The target is a prevent-host-death family protein from Methylobacteriaceae.

Target sequence: MSFRDLPTLVTRREEAVTLLEAIATGVDEAELAPFLTALMTYEAEQAAAIMRGSGNEMSVRVQLGALLAEAGLVTQDEVFAALEARHALGRGEAA

Starting binder sequence: SSELAKELMFNAEETILFVKAQGPSVDKDRVKKVIESRRRKMEKLSEEDQEELQELIDELEELIA

Predicted starting complex, target first:
Amino acid sequence: MSFRDLPTLVTRREEAVTLLEAIATGVDEAELAPFLTALMTYEAEQAAAIMRGSGNEMSVRVQLGALLAEAGLVTQDEVFAALEARHALGRGEAA
Amino acid sequence: SSELAKELMFNAEETILFVKAQGPSVDKDRVKKVIESRRRKMEKLSEEDQEELQELIDELEELIA
Repeated sequence: MSFRDLPTLVTRREEAVTLLEAIATGVDEAELAPFLTALMTYEAEQAAAIMRGSGNEMSVRVQLGALLAEAGLVTQDEVFAALEARHALGRGEAA
Repeated sequence: SSELAKELMFNAEETILFVKAQGPSVDKDRVKKVIESRRRKMEKLSEEDQEELQELIDELEELIA
């Protein structure tokens, strides 16, 4: 499954794993943002809990990973691995 | 600073925020593995970068204490 074939609202593990692979390979945060917005709307209680800590400091990648893990679609290990794997050159800034 | 140092700092900062988001539910053993990985790579960094990374590692250790 390609990242670009994903529905905007990700609710299945197979889709969530594909989204983590996009994070791991450095897909631009602008392309990831619609998925975050959809999840924040759908998972409002989990999103609120995550945001109480340091939400405005979190990148789109961190917020997506946290919401996908909170939804039970991926494991924490999978999120840690995706965040660690991203390309140094493709990463740059949280801009 | 080197690209390695920038990667380690950025990854550590994202990891800290993810750990905070998980709160009490965080997999502490997995976080310990992140800490160990960073410590092994510290020797490759300048003294200034080692001090900065150590501060981030200390924060991770406090979060899982």

All structures and binding effects described here are predicted by computation, and none has been measured at the bench.

The predicted effect of V34E on affinity is strongly detrimental. Val34, in the binder's second helix, only grazes the target's Phe80 and Glu84. The glutamate packs against Phe80, but it also brings a negative charge close to Glu84, and the salt bridge from binder Arg30 to Glu84 disappears. Charge repulsion probably costs more than the extra packing returns. The starting design remains the template.

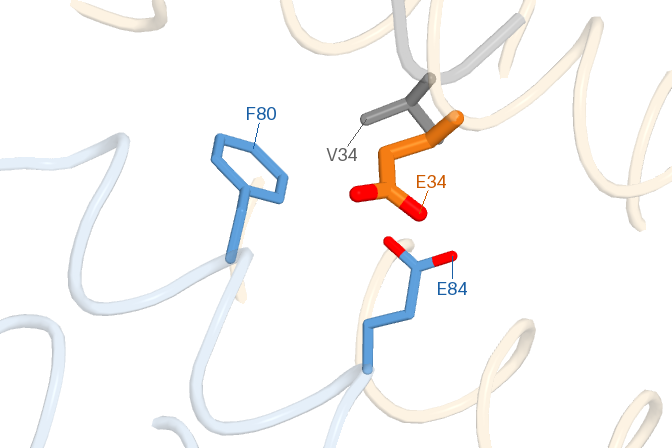
V34E beside target Phe80 and Glu84, with the old side chain in gray, the new one in orange and target residues in blue. In every panel, a dashed line is a polar contact in that particular model; the discussion ignores those that don't recur across predictions.

In the R30K variant, the binder's hold on the target is predicted to be much weaker. Arg30, also in the second helix, packs on target Asp77 and Phe80 and forms salt bridges with Asp77 and Glu84. The mutant cannot be placed reliably on the target, so its contacts are unknown. Lysine keeps the positive charge, which suggests that arginine's longer reach and broad guanidinium group are needed to span these acids.

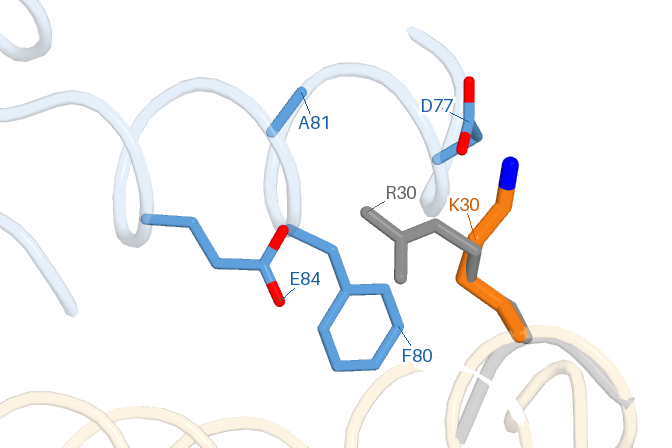
R30K laid onto the template's pose, near target Asp77, Phe80 and Glu84.

The computed binding call for N11L is a large loss. Asn11, in the binder's first helix, lies at the edge of contact with target Leu83 and Glu84. Leucine packs on Glu84 and His87, and binder Phe10 also picks up His87. Elsewhere the fit loosens: binder Phe18 loses its packing on target Leu83, Val19 on Phe80, and Arg30 on Asp77. The local gain seems to come at the expense of the central contacts.

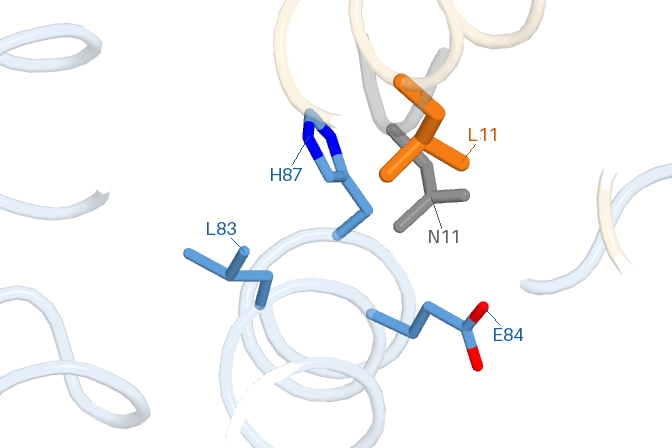
N11L with target Leu83, Glu84 and His87.

For F18L, predicted binding is far lower. Phe18 projects from the binder's first helix into a hydrophobic patch made of target Ala66, Val79, Phe80 and Leu83. With leucine there, no dependable binding arrangement emerges. Leucine is still hydrophobic, but it is smaller and has no flat ring, so it probably cannot fill the patch in the same way.

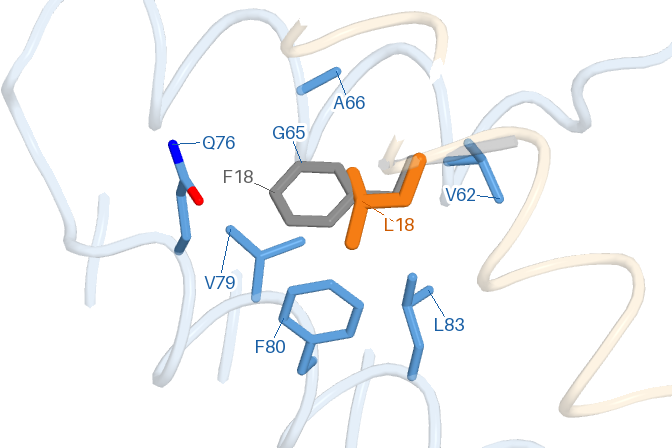
F18L among target Ala66, Val79, Phe80 and Leu83.

The expected effect of K20Q+R30M+V34E on affinity is severely detrimental. In the template, binder Lys20 just brushes target Ser54, while Arg30 and Val34 face the area around Phe80 and Glu84. The mutant's position on the target is uncertain. Methionine cannot make Arg30's salt bridges, and V34E is already unfavorable alone, so either could account for the result. It tells us little about K20Q.

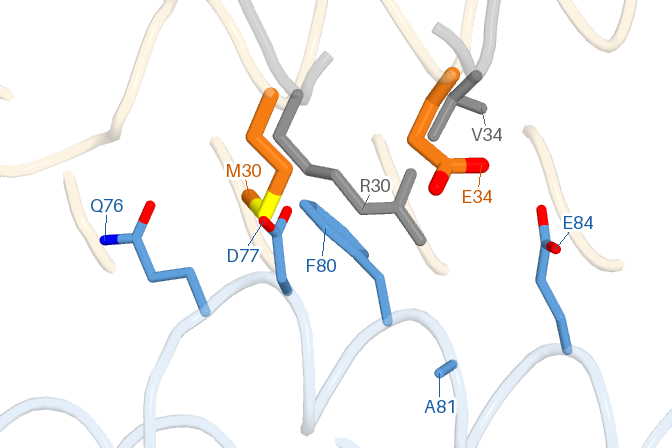
R30M and V34E near target Asp77, Phe80 and Glu84.

In the N11H+F18L+A21R variant, the modelled hold on the target is much weaker. All these changes lie in the binder's first helix, where Asn11 skims target Leu83 and Glu84, and Ala21 skims Ile50, Met58 and Ala66. No trustworthy complex is obtained. A long, charged arginine may fit poorly beside those nonpolar residues, but F18L is damaging enough alone that the other changes cannot be judged.

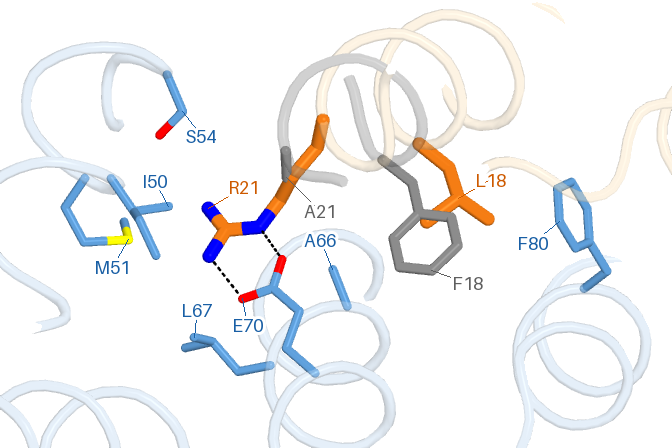
F18L and A21R with target Ile50, Ser54, Ala66 and Phe80.

The binding call for R30E is a large predicted loss. This puts a negative charge where the binder's arginine pairs with target Asp77 and Glu84, and the mutant finds no convincing placement. Repulsion is likely, although the lysine result shows that the sign of the charge is only part of the story. The site appears to need arginine's shape as well.

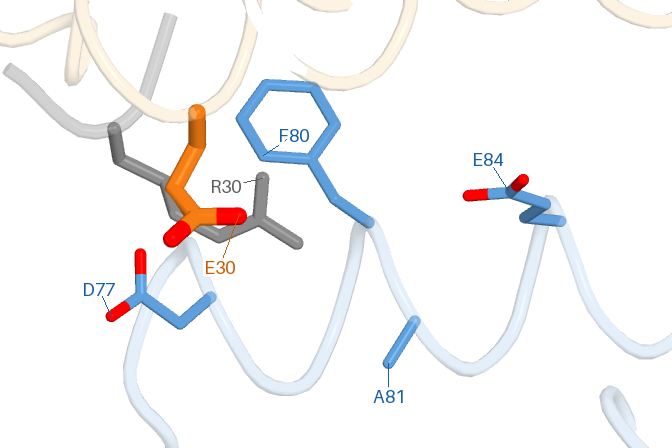
R30E facing target Asp77, Phe80 and Glu84.

For F18N, binding is expected to be far lower. A small polar amide replaces the binder ring that rests on target Ala66, Val79, Phe80 and Leu83, and the resulting complex is too uncertain to read contacts from. Asparagine would probably leave the patch underfilled, as leucine would, while also burying polar atoms among side chains that cannot hydrogen bond to them.

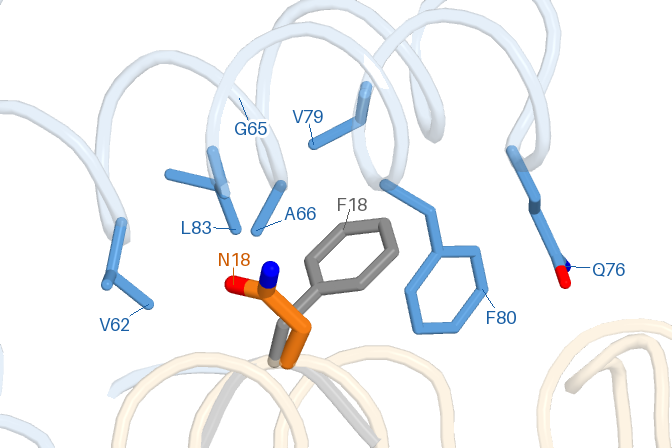
F18N laid onto the template's pose, among target Ala66, Val79, Phe80 and Leu83.

The computed effect of F18W+S25H+V34H on affinity is strongly detrimental. Besides enlarging the binder's ring at position 18, this alters loop residue Ser25, which has a backbone hydrogen bond with target Gln76, and adds bulk at Val34 beside target Phe80 and Glu84. The binding arrangement is unresolved. Tryptophan may be too large for the hydrophobic patch, but the histidines could also be responsible.

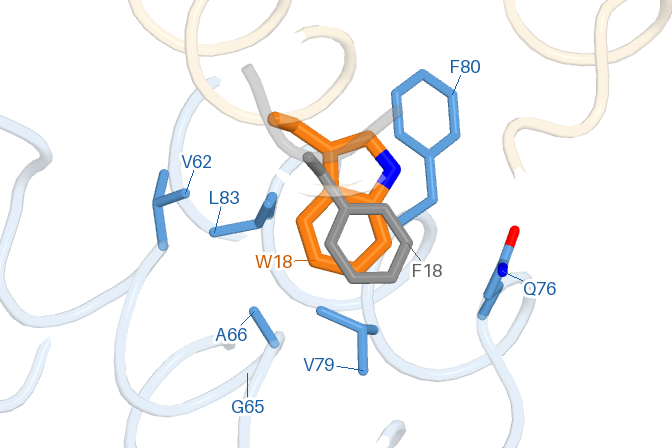
F18W with target Val62, Ala66, Val79, Phe80 and Leu83.

In the T15E+Q22V+R38L variant, the binder's grip is predicted to be much weaker. In the template, binder Thr15 packs on target Phe80, Gln22 packs on and hydrogen bonds to Gln76, and Arg38 forms a salt bridge with Glu84. The mutant has no reliable placement. Valine and leucine cannot supply those polar interactions, and glutamate puts a charge beside an aromatic ring. Each is a plausible cost, and none is isolated here.

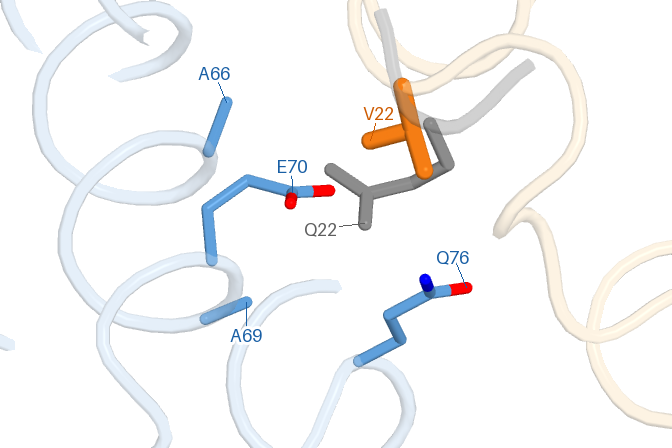
Q22V near target Ala66, Glu70 and Gln76.

The modelled binding call for E7M+E14H+F18L is a heavy loss. Binder Glu7 has no consistent contact with the target at this stage. Glu14, further along the first helix, hydrogen bonds to target Ser59, forms a salt bridge with Arg61 and packs on Val62. Histidine would give up that negative charge, but the new contacts cannot be established, and F18L could explain the outcome by itself.

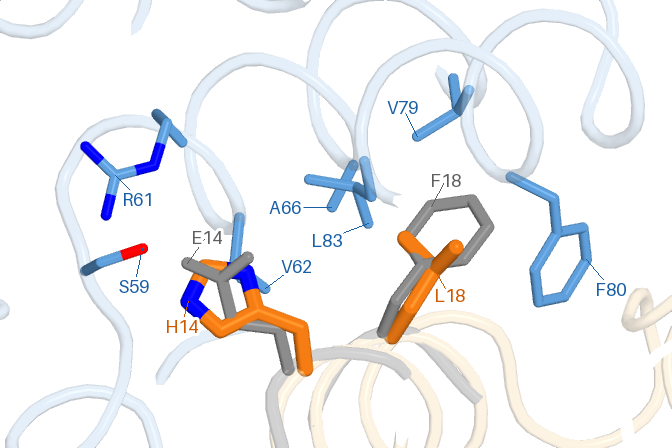
E14H and F18L laid onto the template's pose, with target Ser59, Arg61, Val62 and Phe80.

For F10M+F18W+Q22L, computed binding is far lower. Binder Phe10 packs on target Arg61 and Arg86, Phe18 occupies the hydrophobic patch, and Gln22 makes a hydrogen bond to target Gln76 that a leucine side chain cannot. Again the complex is poorly defined. Tryptophan at 18 and a nonpolar residue at 22 have each appeared in another poor mutant, which makes them suspects without settling the matter.

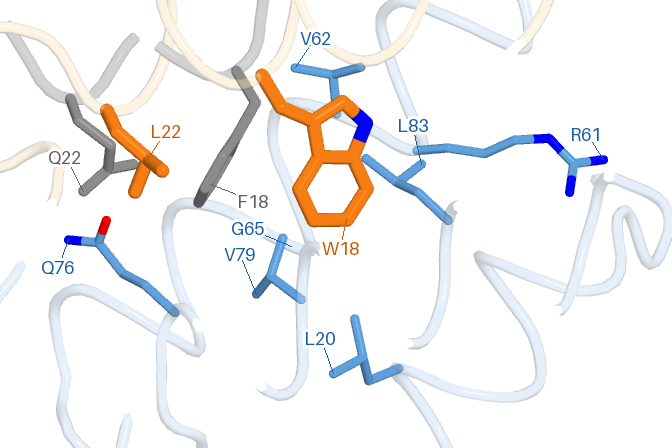
F18W and Q22L with target Val62, Gln76, Val79 and Leu83.

The predicted effect of E14L on affinity is severely detrimental. Leucine might preserve the packing of binder Glu14 on target Val62, but it cannot hydrogen bond to Ser59 or pair with Arg61. The mutant does not settle into a credible complex. Because this change stands alone, it points to the glutamate itself, probably because a carboxylate suits a part of the target bordered by Arg61 and Arg86.

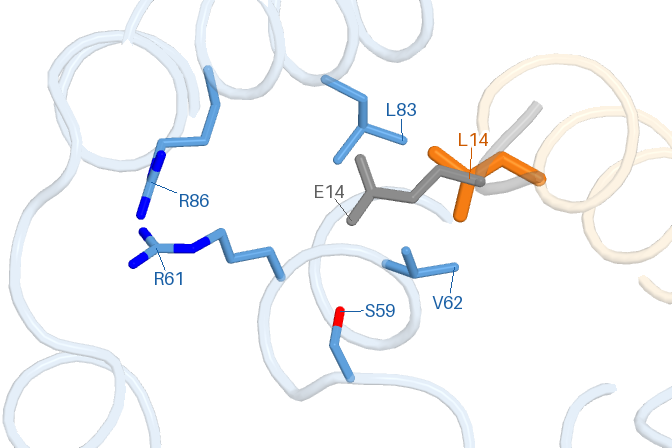
E14L near target Ser59, Arg61, Val62 and Arg86.

In the L17M+K20Q+S25N variant, the binder's hold on the target is predicted to be stronger. In the first helix, Met17 packs on target Glu57 and Met58 just as leucine does. Gln20 lightly touches target Gly53 as well as the Ser54 that lysine brushes, and Asn25 keeps the loop's backbone hydrogen bond with target Gln76. These contacts are too similar to explain the gain, and no single change can take the credit. This mutant becomes the template, with all three changes carried forward.

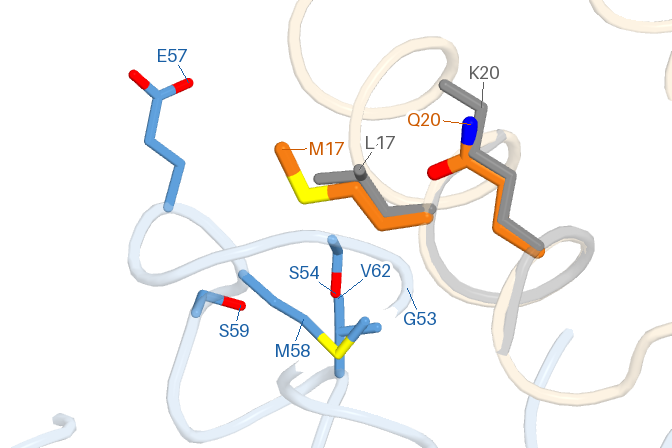
L17M and K20Q beside target Gly53, Ser54, Glu57 and Met58.

The binding call for E3P+N11L+E55R is a large computed loss. Binder positions 3, in the first helix, and 55, in the third, make no lasting target contact before or after. Asn11 is well engaged in the new template, hydrogen bonding to the backbone of target Leu83 and packing on His87 and Leu89. Leucine keeps only the His87 contact. That is the visible cost, although the proline or the charge reversal could also affect the binder's own fold.

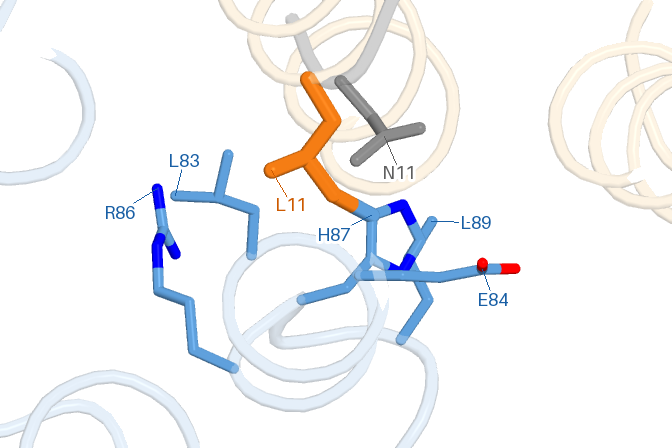
N11L with target Leu83, His87 and Leu89.

For N11L alone on this template, predicted binding is far lower. The binder's leucine packs on target Leu83, Glu84 and His87, but the backbone hydrogen bond and the Leu89 contact are gone, and binder Glu7 no longer packs on His87. So this change is harmful without E3P or E55R. The missing hydrogen bond probably contributes, but leucine also fares badly in the starting design, where that bond is absent. A broader reading is that this spot suits a compact polar side chain better than a branched hydrophobic one.

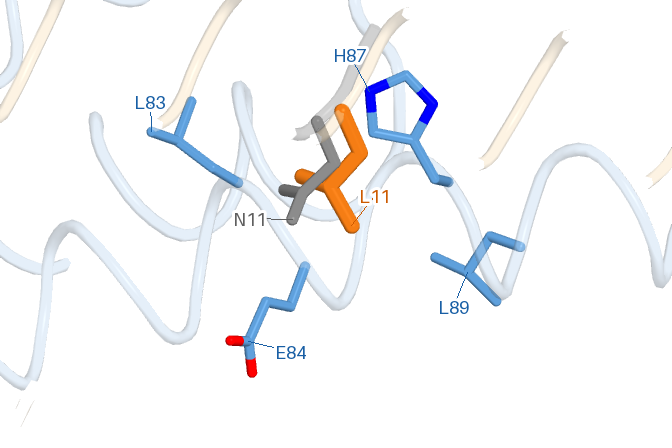
N11L against target Leu83, Glu84, His87 and Leu89.

The expected effect of F10M on affinity is beneficial. In the current template, binder Phe10 makes only glancing contact with target His87, whereas methionine packs against it. Binder Glu14 also gains packing on His87, while losing its salt bridge with Arg61. The flexible methionine may let this part of the helix sit more snugly against the histidine, and the Arg61 pairing appears dispensable. The earlier poor result for F10M in combination probably reflects its companions or the older template. F10M is carried forward.

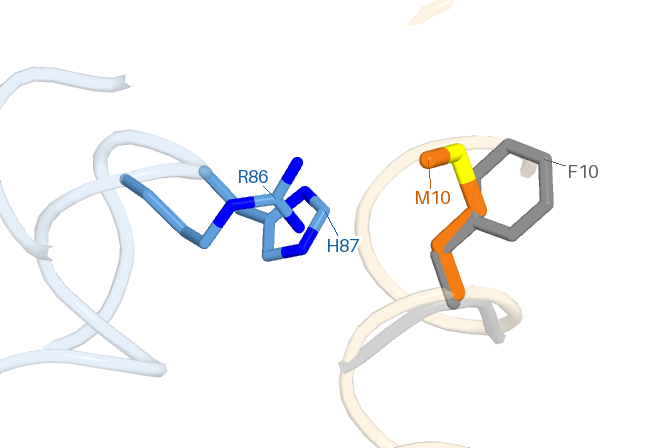
F10M beside target Arg86 and His87.

In the N11L variant of the template carrying Met10, the modelled hold on the target is weaker. Leucine again packs on target Leu83, Glu84 and His87, giving up the hydrogen bond to the Leu83 backbone and the contact with Leu89. Binder Glu14 regains its salt bridge with Arg61 and Val34 packs on Phe80, but Arg30 loses its salt bridge with Glu84. The penalty is smaller than before, yet the extra packing still does not seem to compensate, and Asn11 stays.

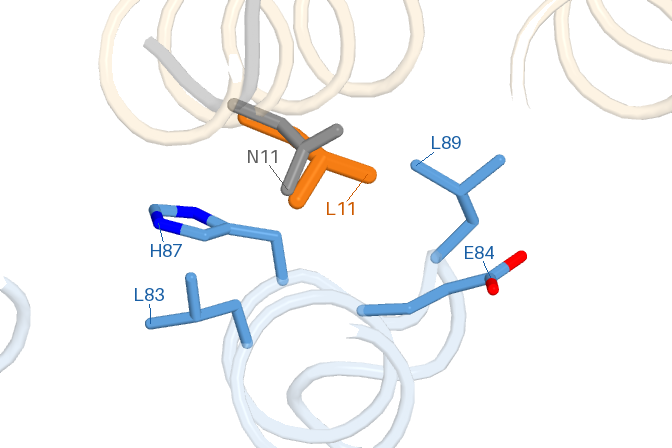
N11L with target Leu83, Glu84, His87 and Leu89.

The best design overall is the starting binder with F10M+L17M+K20Q+S25N. It is predicted to bind better than the start, and its interface is modelled with confidence.

Final binder sequence: SSELAKELMMNAEETIMFVQAQGPNVDKDRVKKVIESRRRKMEKLSEEDQEELQELIDELEELIA

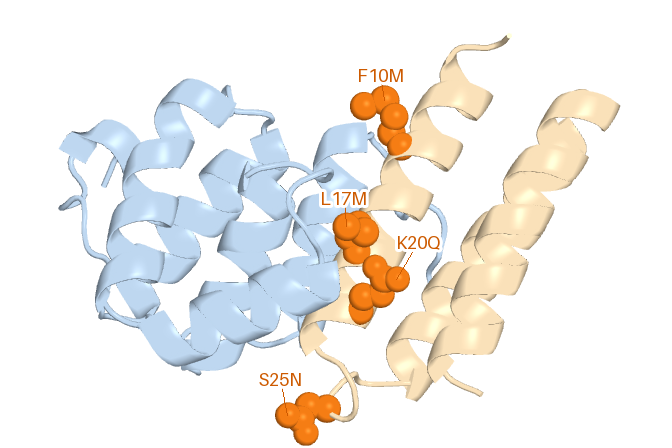
The whole final complex, with the target in pale blue, the binder in pale orange and the side chains that differ from the start as orange spheres.

For this target, the predictions favor a hydrophobic center flanked by specific polar contacts. Binder position 18 wants phenylalanine, which in the final model packs on target Ala66, Gln76, Val79 and Phe80. Binder Thr15, Val19 and Val31 also gather around Phe80. Position 30 wants arginine to bridge target Asp77 and Glu84, with Arg38 also pairing with Glu84. Binder Gln22 and the loop backbone at 25 and 27 hydrogen bond with target Gln76, though none of those interactions is tested alone.

Toward target His87, the predictions favor a flexible methionine at binder position 10, an asparagine at 11 that can reach the Leu83 backbone, and a glutamate at 14, which ends up forming a salt bridge with target Arg86 and a hydrogen bond with His87. Binder Met17, Gln20 and Asn25 are favored as a set.

The changes to avoid, on these predictions, are a smaller or polar side chain at binder position 18, lysine or glutamate at 30, an acid at 34 next to target Glu84, and leucine at 11 or 14. Tryptophan at 18 and nonpolar residues at 22 also look risky, although the evidence there comes only from combined changes.